Side-chain changes in a nanobody against ribonuclease VapC

The target was ribonuclease VapC from Pseudomonadota: MRFMLDTNICIHLIQRQPPDLLACFDSLKVGEAVMSVVTLAELRHGVERDTAVRDRADMALVRLLEYLPALPFGEAQAHRYGVLAAAVKDRRRDALDRLIAAHALSLDLTLVTNNEADFAGYPGLRVENWLTDHTRRTGPG

The starting nanobody, numbered sequentially rather than by an antibody scheme, was: QLQLVESGGGLVQAGGSMRLSCAASRNYNFYVMGWHRQAPGKQRELVAKIGLTRPHYADSVKGRFTISRDNTKNTVYLQMNSLKVEDTAVYYCAAERIFGDDTYWGQGTQVTVSS

Folding the sequences together gives this model.
């Protein structure tokens, strides 16, 4: 295991876009990218929220989980959450994002997101943006 | 870019067996791998596909054909048994990105089943 994907990255995979994100998986083995059960909870909420497309959304989630395991959140993660919450006192920070960050940090995984600002300042957390890492400098190239 | 090279085609008598191979230029862990075929004057059709788990087969080949993948060799196989004259076609390897719309195709290998 190397990478924990945040919820927005997982949504991009379900939506099958953009091509540059999808190409990042060409260098990975199955099991190297994972999600938190906190992300799974958010994705399950998304499936249940729109009954018109629920069955299609459920099938897409089942396919995602086949390739990206959802990892359990336990006491080791809860301990790391407390450390991160104490270290970054910005009350505008999303609690679900902090749970995911604590999860990644507790397992020594790199967190993958499309919004690094949401995770800025968490001590010891490695963050990558696969939508813009190589293109952030000037675009594809 | 993912490149696919088929091999193993040729001439075979009806009732015989043949194994096709598709070598990929790199790992295809996040791809659904498959075999399609195109007979003269017909549209290309799915024969078999395989992702991580269970393979899927066209009804016309169920019980006769077996698809498998060896991820350590980046190679996909199609074992074709009990071949029929109507199995005569160009067979193409395909790789479909699991989280995308990209499909990559091989050049094809001819399979000719004689009576």
């Amino acid at each position: 295991m190397r990478f924990m994907l945040d919820t927005n990255i997982c949504i991009h995979l379900i939506q099958r876009q953009p091509p540059d994100l999808l190409a990042c998986f060409d260098s990975l083995k199955v099991g190297e990218a994972v999600m938190s059960v906190v992300t799974l909870a958010e994705l399950r909420h998304g499936v249940e929220r729109d009954t018109a497309v629920r069955d299609r959304a459920d099938m897409a989630l089942v396919r995602l989980l086949e390739y990206l395991p959802a990892l359990p959140f336990g006491e080791a993660q809860a301990h790391r959450y407390g450390v991160l919450a104490a270290a970054v006192k910005d009350r505008r920070r999303d609690a679900l994002d902090r749970l995911i960050a604590a999860h990644a940090l507790s397992l020594d995984l790199t967190l993958v997101t499309n919004n690094e600002a949401d995770f800025a300042g968490y001590p010891g957390l490695r963050v990558e943006n696969w939508l813009t890492d190589h293109t952030r400098r000037t675009g594809p190239g | 870019q993912l490149q696919l090279v088929e091999s193993g085609g040729g001439l075979v008598q009806a009732g015989g067996s043949m194994r096709l191979s598709c070598a990929a230029s790199r790992n295809y862990n996040f791809y659904v791998m498959g075999w399609h075929r195109q007979a003269p004057g017909k549209q290309r059709e799915l024969v078999a596909k395989i992702g991580l788990t269970r393979p899927h087969y066209a009804d016309s080949v169920k019980g006769r054909f077996t698809i498998s993948r060896d991820n350590t060799k980046n190679t996909v196989y199609l074992q074709m048994n009990s071949l029929k004259v109507e199995d005569t076609a160009v067979y193409y390897c395909a790789a479909e990105r699991i989280f995308g719309d990209d499909t990559y195709w091989g050049q094809g290998t001819q399979v000719t089943v004689s009576s």

Every structure here, and every verdict on whether a mutation strengthened binding, weakened it or left it alone, was computed rather than measured.

The first trial was L52W, in the nanobody's CDR2. The leucine lay against target residues V30, E66 and Y67, and its backbone hydrogen-bonded to Y67. The mutation was expected to hurt, so the starting design remained the current lead. No reliable binding pose emerged, perhaps because tryptophan's broad, rigid rings fitted poorly in leucine's place.

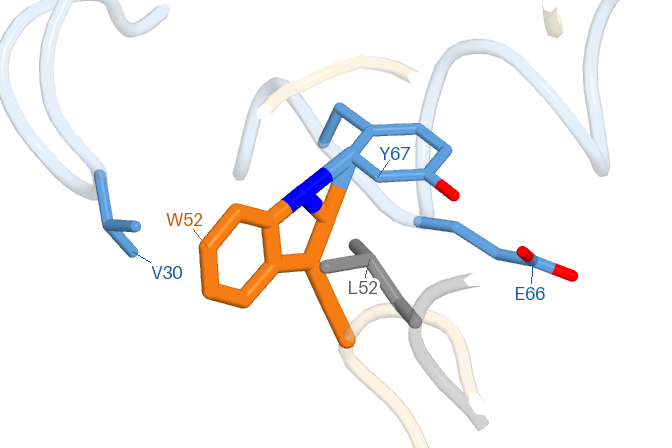
L52W beside target V30, E66 and Y67, with the old side chain in gray, the new one in orange and the target's residues in blue. Dashes in these pictures mark polar contacts in a single prediction; only those that persist from model to model count as bonds in the text.

Next door, G51E replaced a glycine that only grazed the target's Y67. This was expected to help greatly, and the variant became the current lead. The glutamate formed a salt bridge with target R63 and both hydrogen-bonded to Y67 and rested against it. The binder's R54 also gained a salt bridge with target E66. These gains apparently outweighed the like charge of E66 near the new glutamate, along with some contacts lost by the binder's N29 and L52.

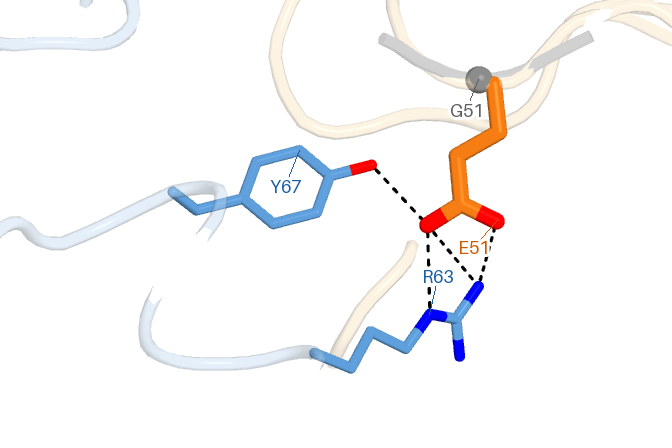
G51E with target R63 and Y67.

With E51 in place, L52F put an aromatic ring where leucine now touched target E66 and Y67. The prediction was that it would hurt badly. Phenylalanine kept both neighbors, but over in CDR1, R26 lost its salt bridge to target D26 and N27 lost its hydrogen bond to that residue's backbone. The ring may have shifted how the whole nanobody sat.

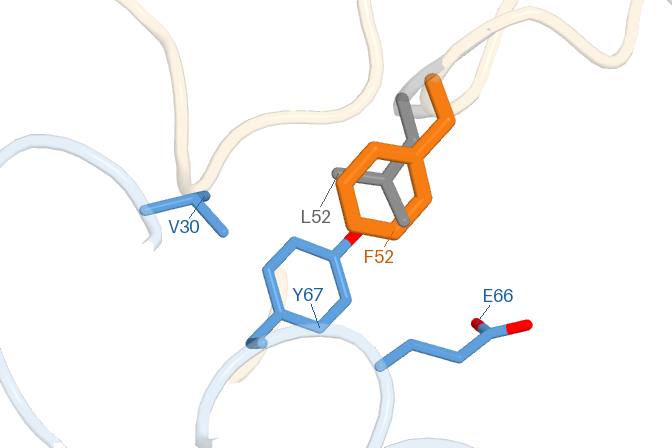
L52F with target V30, E66 and Y67.

N29I changed a CDR1 asparagine that leaned on K29 and V30 in a target loop. It was expected to hurt considerably. Isoleucine touched only V30, the binder's F30 lost contact with that valine, and the binder's N27 moved its hydrogen bond from the backbone of target D26 to that of L28. A branched, nonpolar side chain seems to have disturbed the fit between the two loops.

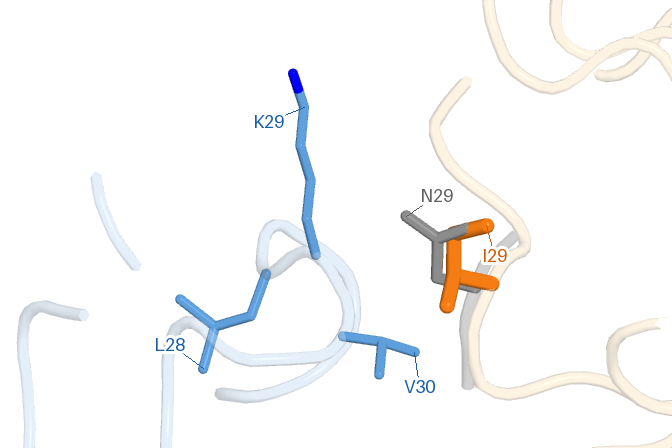
N29I against target L28, K29 and V30.

Also in CDR1, F30I removed a ring that nestled among target F25, L28, K29, V30 and Y67. This mutation was expected to hurt a great deal, and the nanobody could no longer be placed with confidence. Isoleucine is hydrophobic too, but it was probably too short and too differently shaped to span this patch.

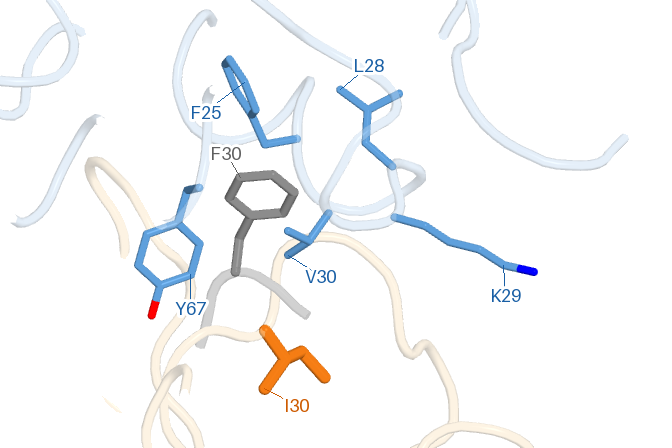
F30I laid onto the earlier design's pose, with target F25, L28, K29, V30 and Y67.

L52I kept the size of the CDR2 leucine lying against target E66 and Y67 and moved only its branch point. It was expected to hurt. The contacts were unchanged and offered no explanation.

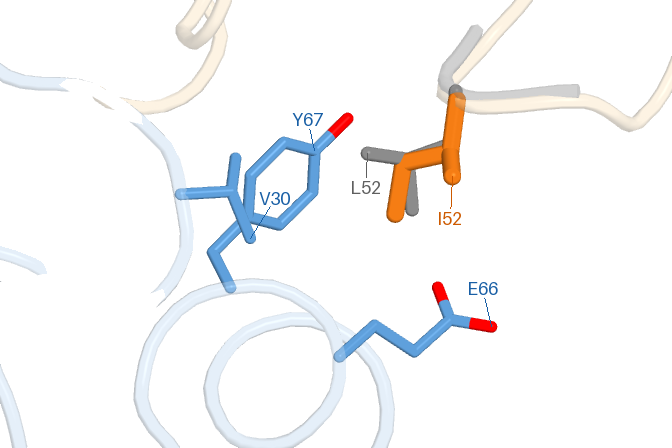
L52I beside target V30, E66 and Y67.

F30M put a flexible chain in place of the CDR1 ring that touched target F25, L28, K29, V30 and Y67. The swap was expected to hurt, though less than isoleucine at the same position. Methionine reached most of the same patch, trading K29 for D26. Around it, the binder's R26 and N27 let go of target D26, while N27, N29 and R97 found new contacts. Its length may have made methionine a partial substitute that lacked the ring's steadying shape.

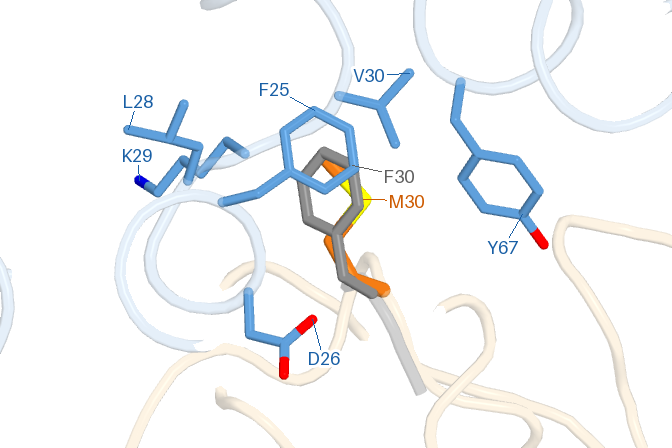
F30M among target F25, D26, L28, K29, V30 and Y67.

In CDR3, I98R introduced a positive charge where isoleucine rested on target R63 and Y67. Relative to the current lead, this was expected to hurt. Arginine kept both contacts, and the binder's N29 and F30 even added some, but the new charge sat close to the target's R16 and R63. Repulsion was the likely cost.

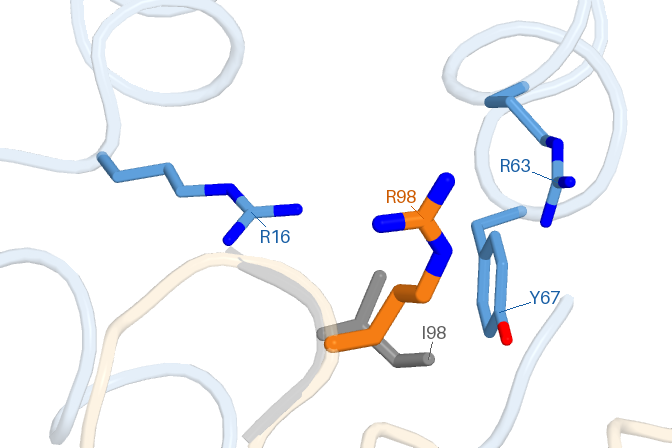
I98R with target R16, R63 and Y67.

F99L altered the neighboring CDR3 residue, whose ring sat against L13, L64 and Y67 on the target's helices. Leucine was expected to hurt severely, and it yielded no trustworthy pose. A smaller, nonaromatic side chain presumably left this hydrophobic site underfilled.

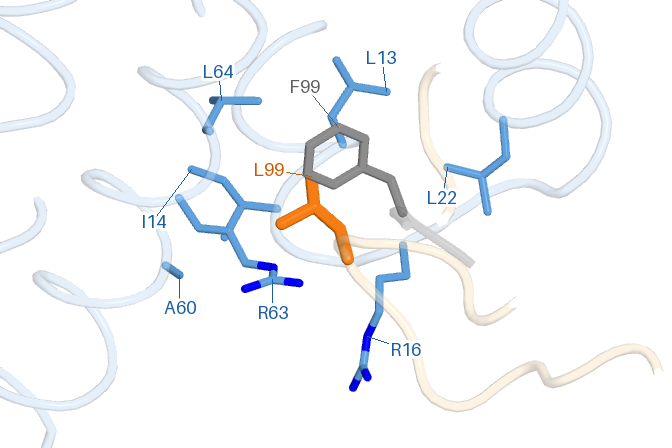
F99L with target L13, I14, R16, L22, A60, R63 and L64.

E51I exchanged the CDR2 glutamate, which paired with target R63 and hydrogen-bonded to Y67, for a nonpolar residue. The change was expected to hurt badly, and the modelled complex was too uncertain to read. Isoleucine can make neither polar interaction, which suggests that glutamate's advantage over glycine came from its chemistry more than from simply filling space.

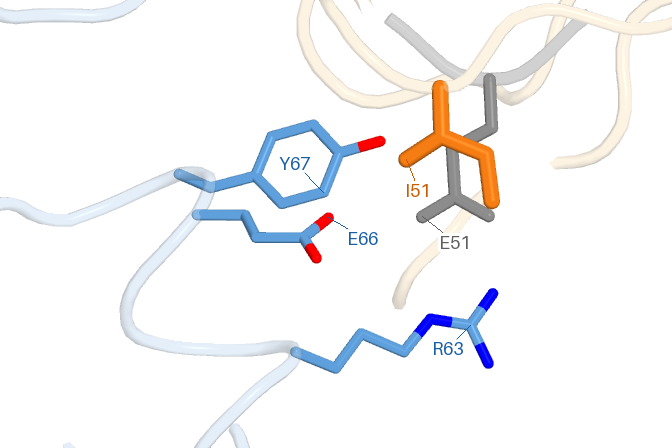
E51I near target R63, E66 and Y67.

F99M offered a long, unbranched side chain in place of the CDR3 ring lying against target L13, L64 and Y67. It was expected to hurt greatly, and no dependable pose was found. As with leucine, being hydrophobic was apparently not enough, and the site may need the breadth and flatness of a ring.

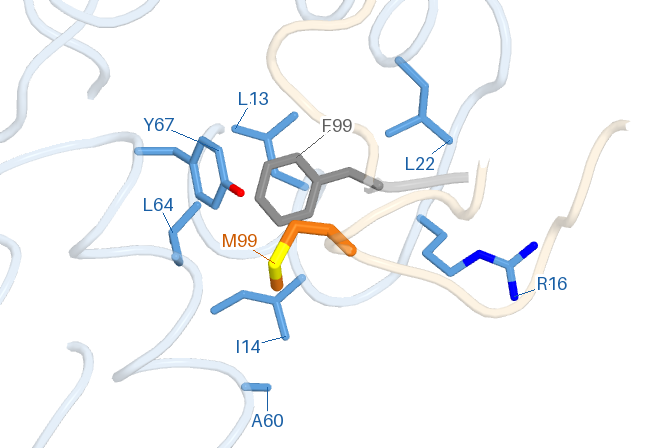
F99M with target L13, I14, R16, L22, A60, L64 and Y67.

I98V trimmed one carbon from the CDR3 isoleucine that touched target R63 and Y67. This was expected to help, and the variant, carrying both E51 and V98, became the current lead. Valine stayed against Y67 but no longer reached R63, and the binder's N29 gained a hydrogen bond to the backbone of target V30. That bond had also appeared with F30M and I98R, so it was unlikely to be the whole reason. The smaller side chain may have left target R63 more room to pair with the binder's E51.

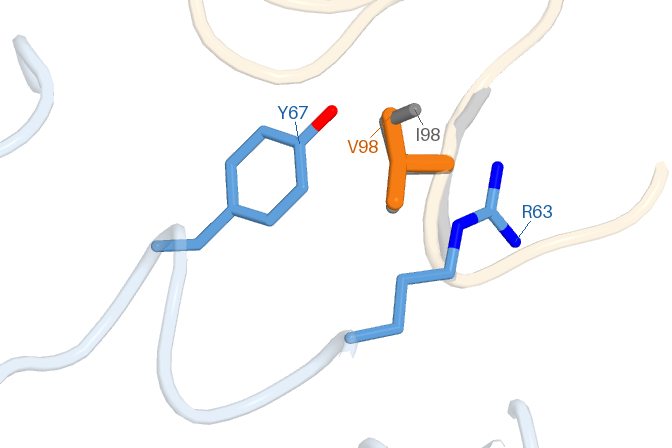
I98V with target R63 and Y67.

H56D put a negative charge in place of a CDR2 histidine that had no lasting contact with the target. Predicted binding stayed about the same, and the current lead was kept. The aspartate found no consistent partner either, probably because this position lay outside the interface.

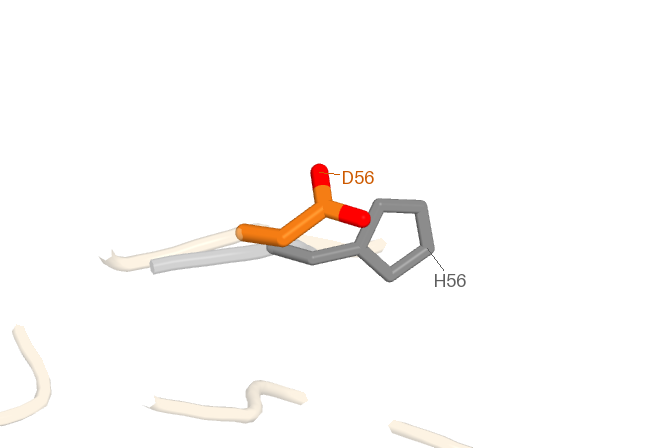
H56D, with no target residue near enough to be drawn.

F30D placed an acid where the CDR1 phenylalanine now met target F25, L28, V30 and Y67. The mutation was expected to hurt severely, and it left the nanobody's placement unresolved. A short, charged side chain would both give up the ring's packing and be costly to bury among these largely nonpolar residues.

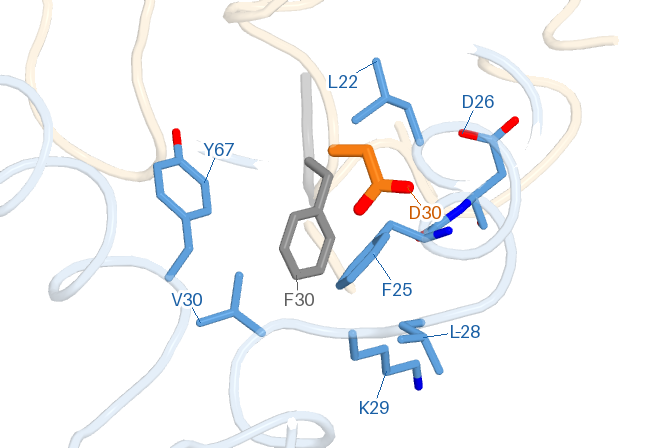
F30D laid onto the earlier design's pose, with target L22, F25, D26, L28, K29, V30 and Y67.

F99D made the same substitution in CDR3, at the ring resting on target L13, L64 and Y67. Here too aspartate was expected to hurt badly, with no convincing pose. The target's R16 and R63 were nearby, but any attraction to them seemingly could not make up for losing the ring from a hydrophobic site.

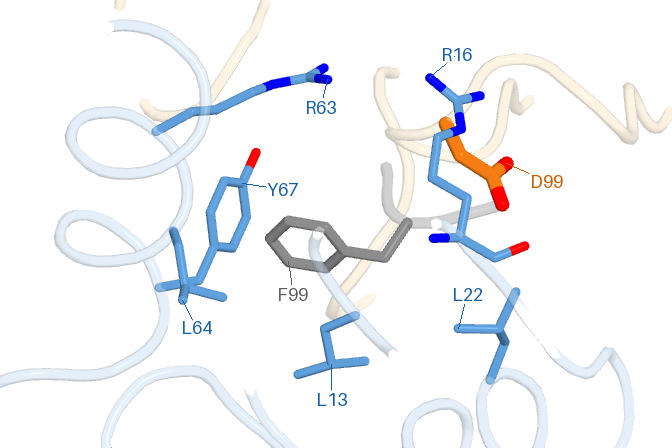
F99D laid onto the earlier design's pose, with target L13, R16, L22, R63, L64 and Y67.

The best design in the series was G51E/I98V, which had a confidently modelled interface and was predicted to bind far better than the start: QLQLVESGGGLVQAGGSMRLSCAASRNYNFYVMGWHRQAPGKQRELVAKIELTRPHYADSVKGRFTISRDNTKNTVYLQMNSLKVEDTAVYYCAAERVFGDDTYWGQGTQVTVSS

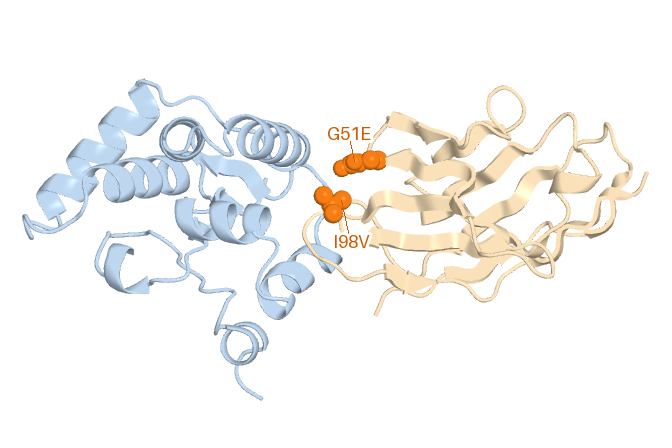
The whole final complex, with the target in pale blue, the nanobody in pale orange and its E51 and V98 side chains as orange spheres.

Taken together, the predictions favor a binder that surrounds the target's Y67, as F30, E51, L52, V98 and F99 all did in the final design. The two phenylalanines appear to be the hydrophobic anchors, with F30 also covering target F25, L28 and V30, and F99 reaching target L13 and L64. Every replacement tried at either position, whether nonpolar or charged, was expected to hurt, though no other aromatic residue was tested.

In CDR2, the predictions favor glutamate at position 51, where it can pair with target R63 and hydrogen-bond to Y67, and leucine at 52 over either isoleucine or a bulky ring. Binder position 98 did best with a small nonpolar side chain, and position 29 with asparagine rather than isoleucine, while the one change at 56 made little difference. Around this core, the model placed salt bridges from the binder's R26 and R97 to target D26, from R54 to target E66 and from D101 to target R16, although those binder residues were never varied. The changes to avoid are shrinking or charging the aromatic anchors, removing the acid at 51, adding bulk at 52 and putting a positive charge at 98, beside the target's R16 and R63.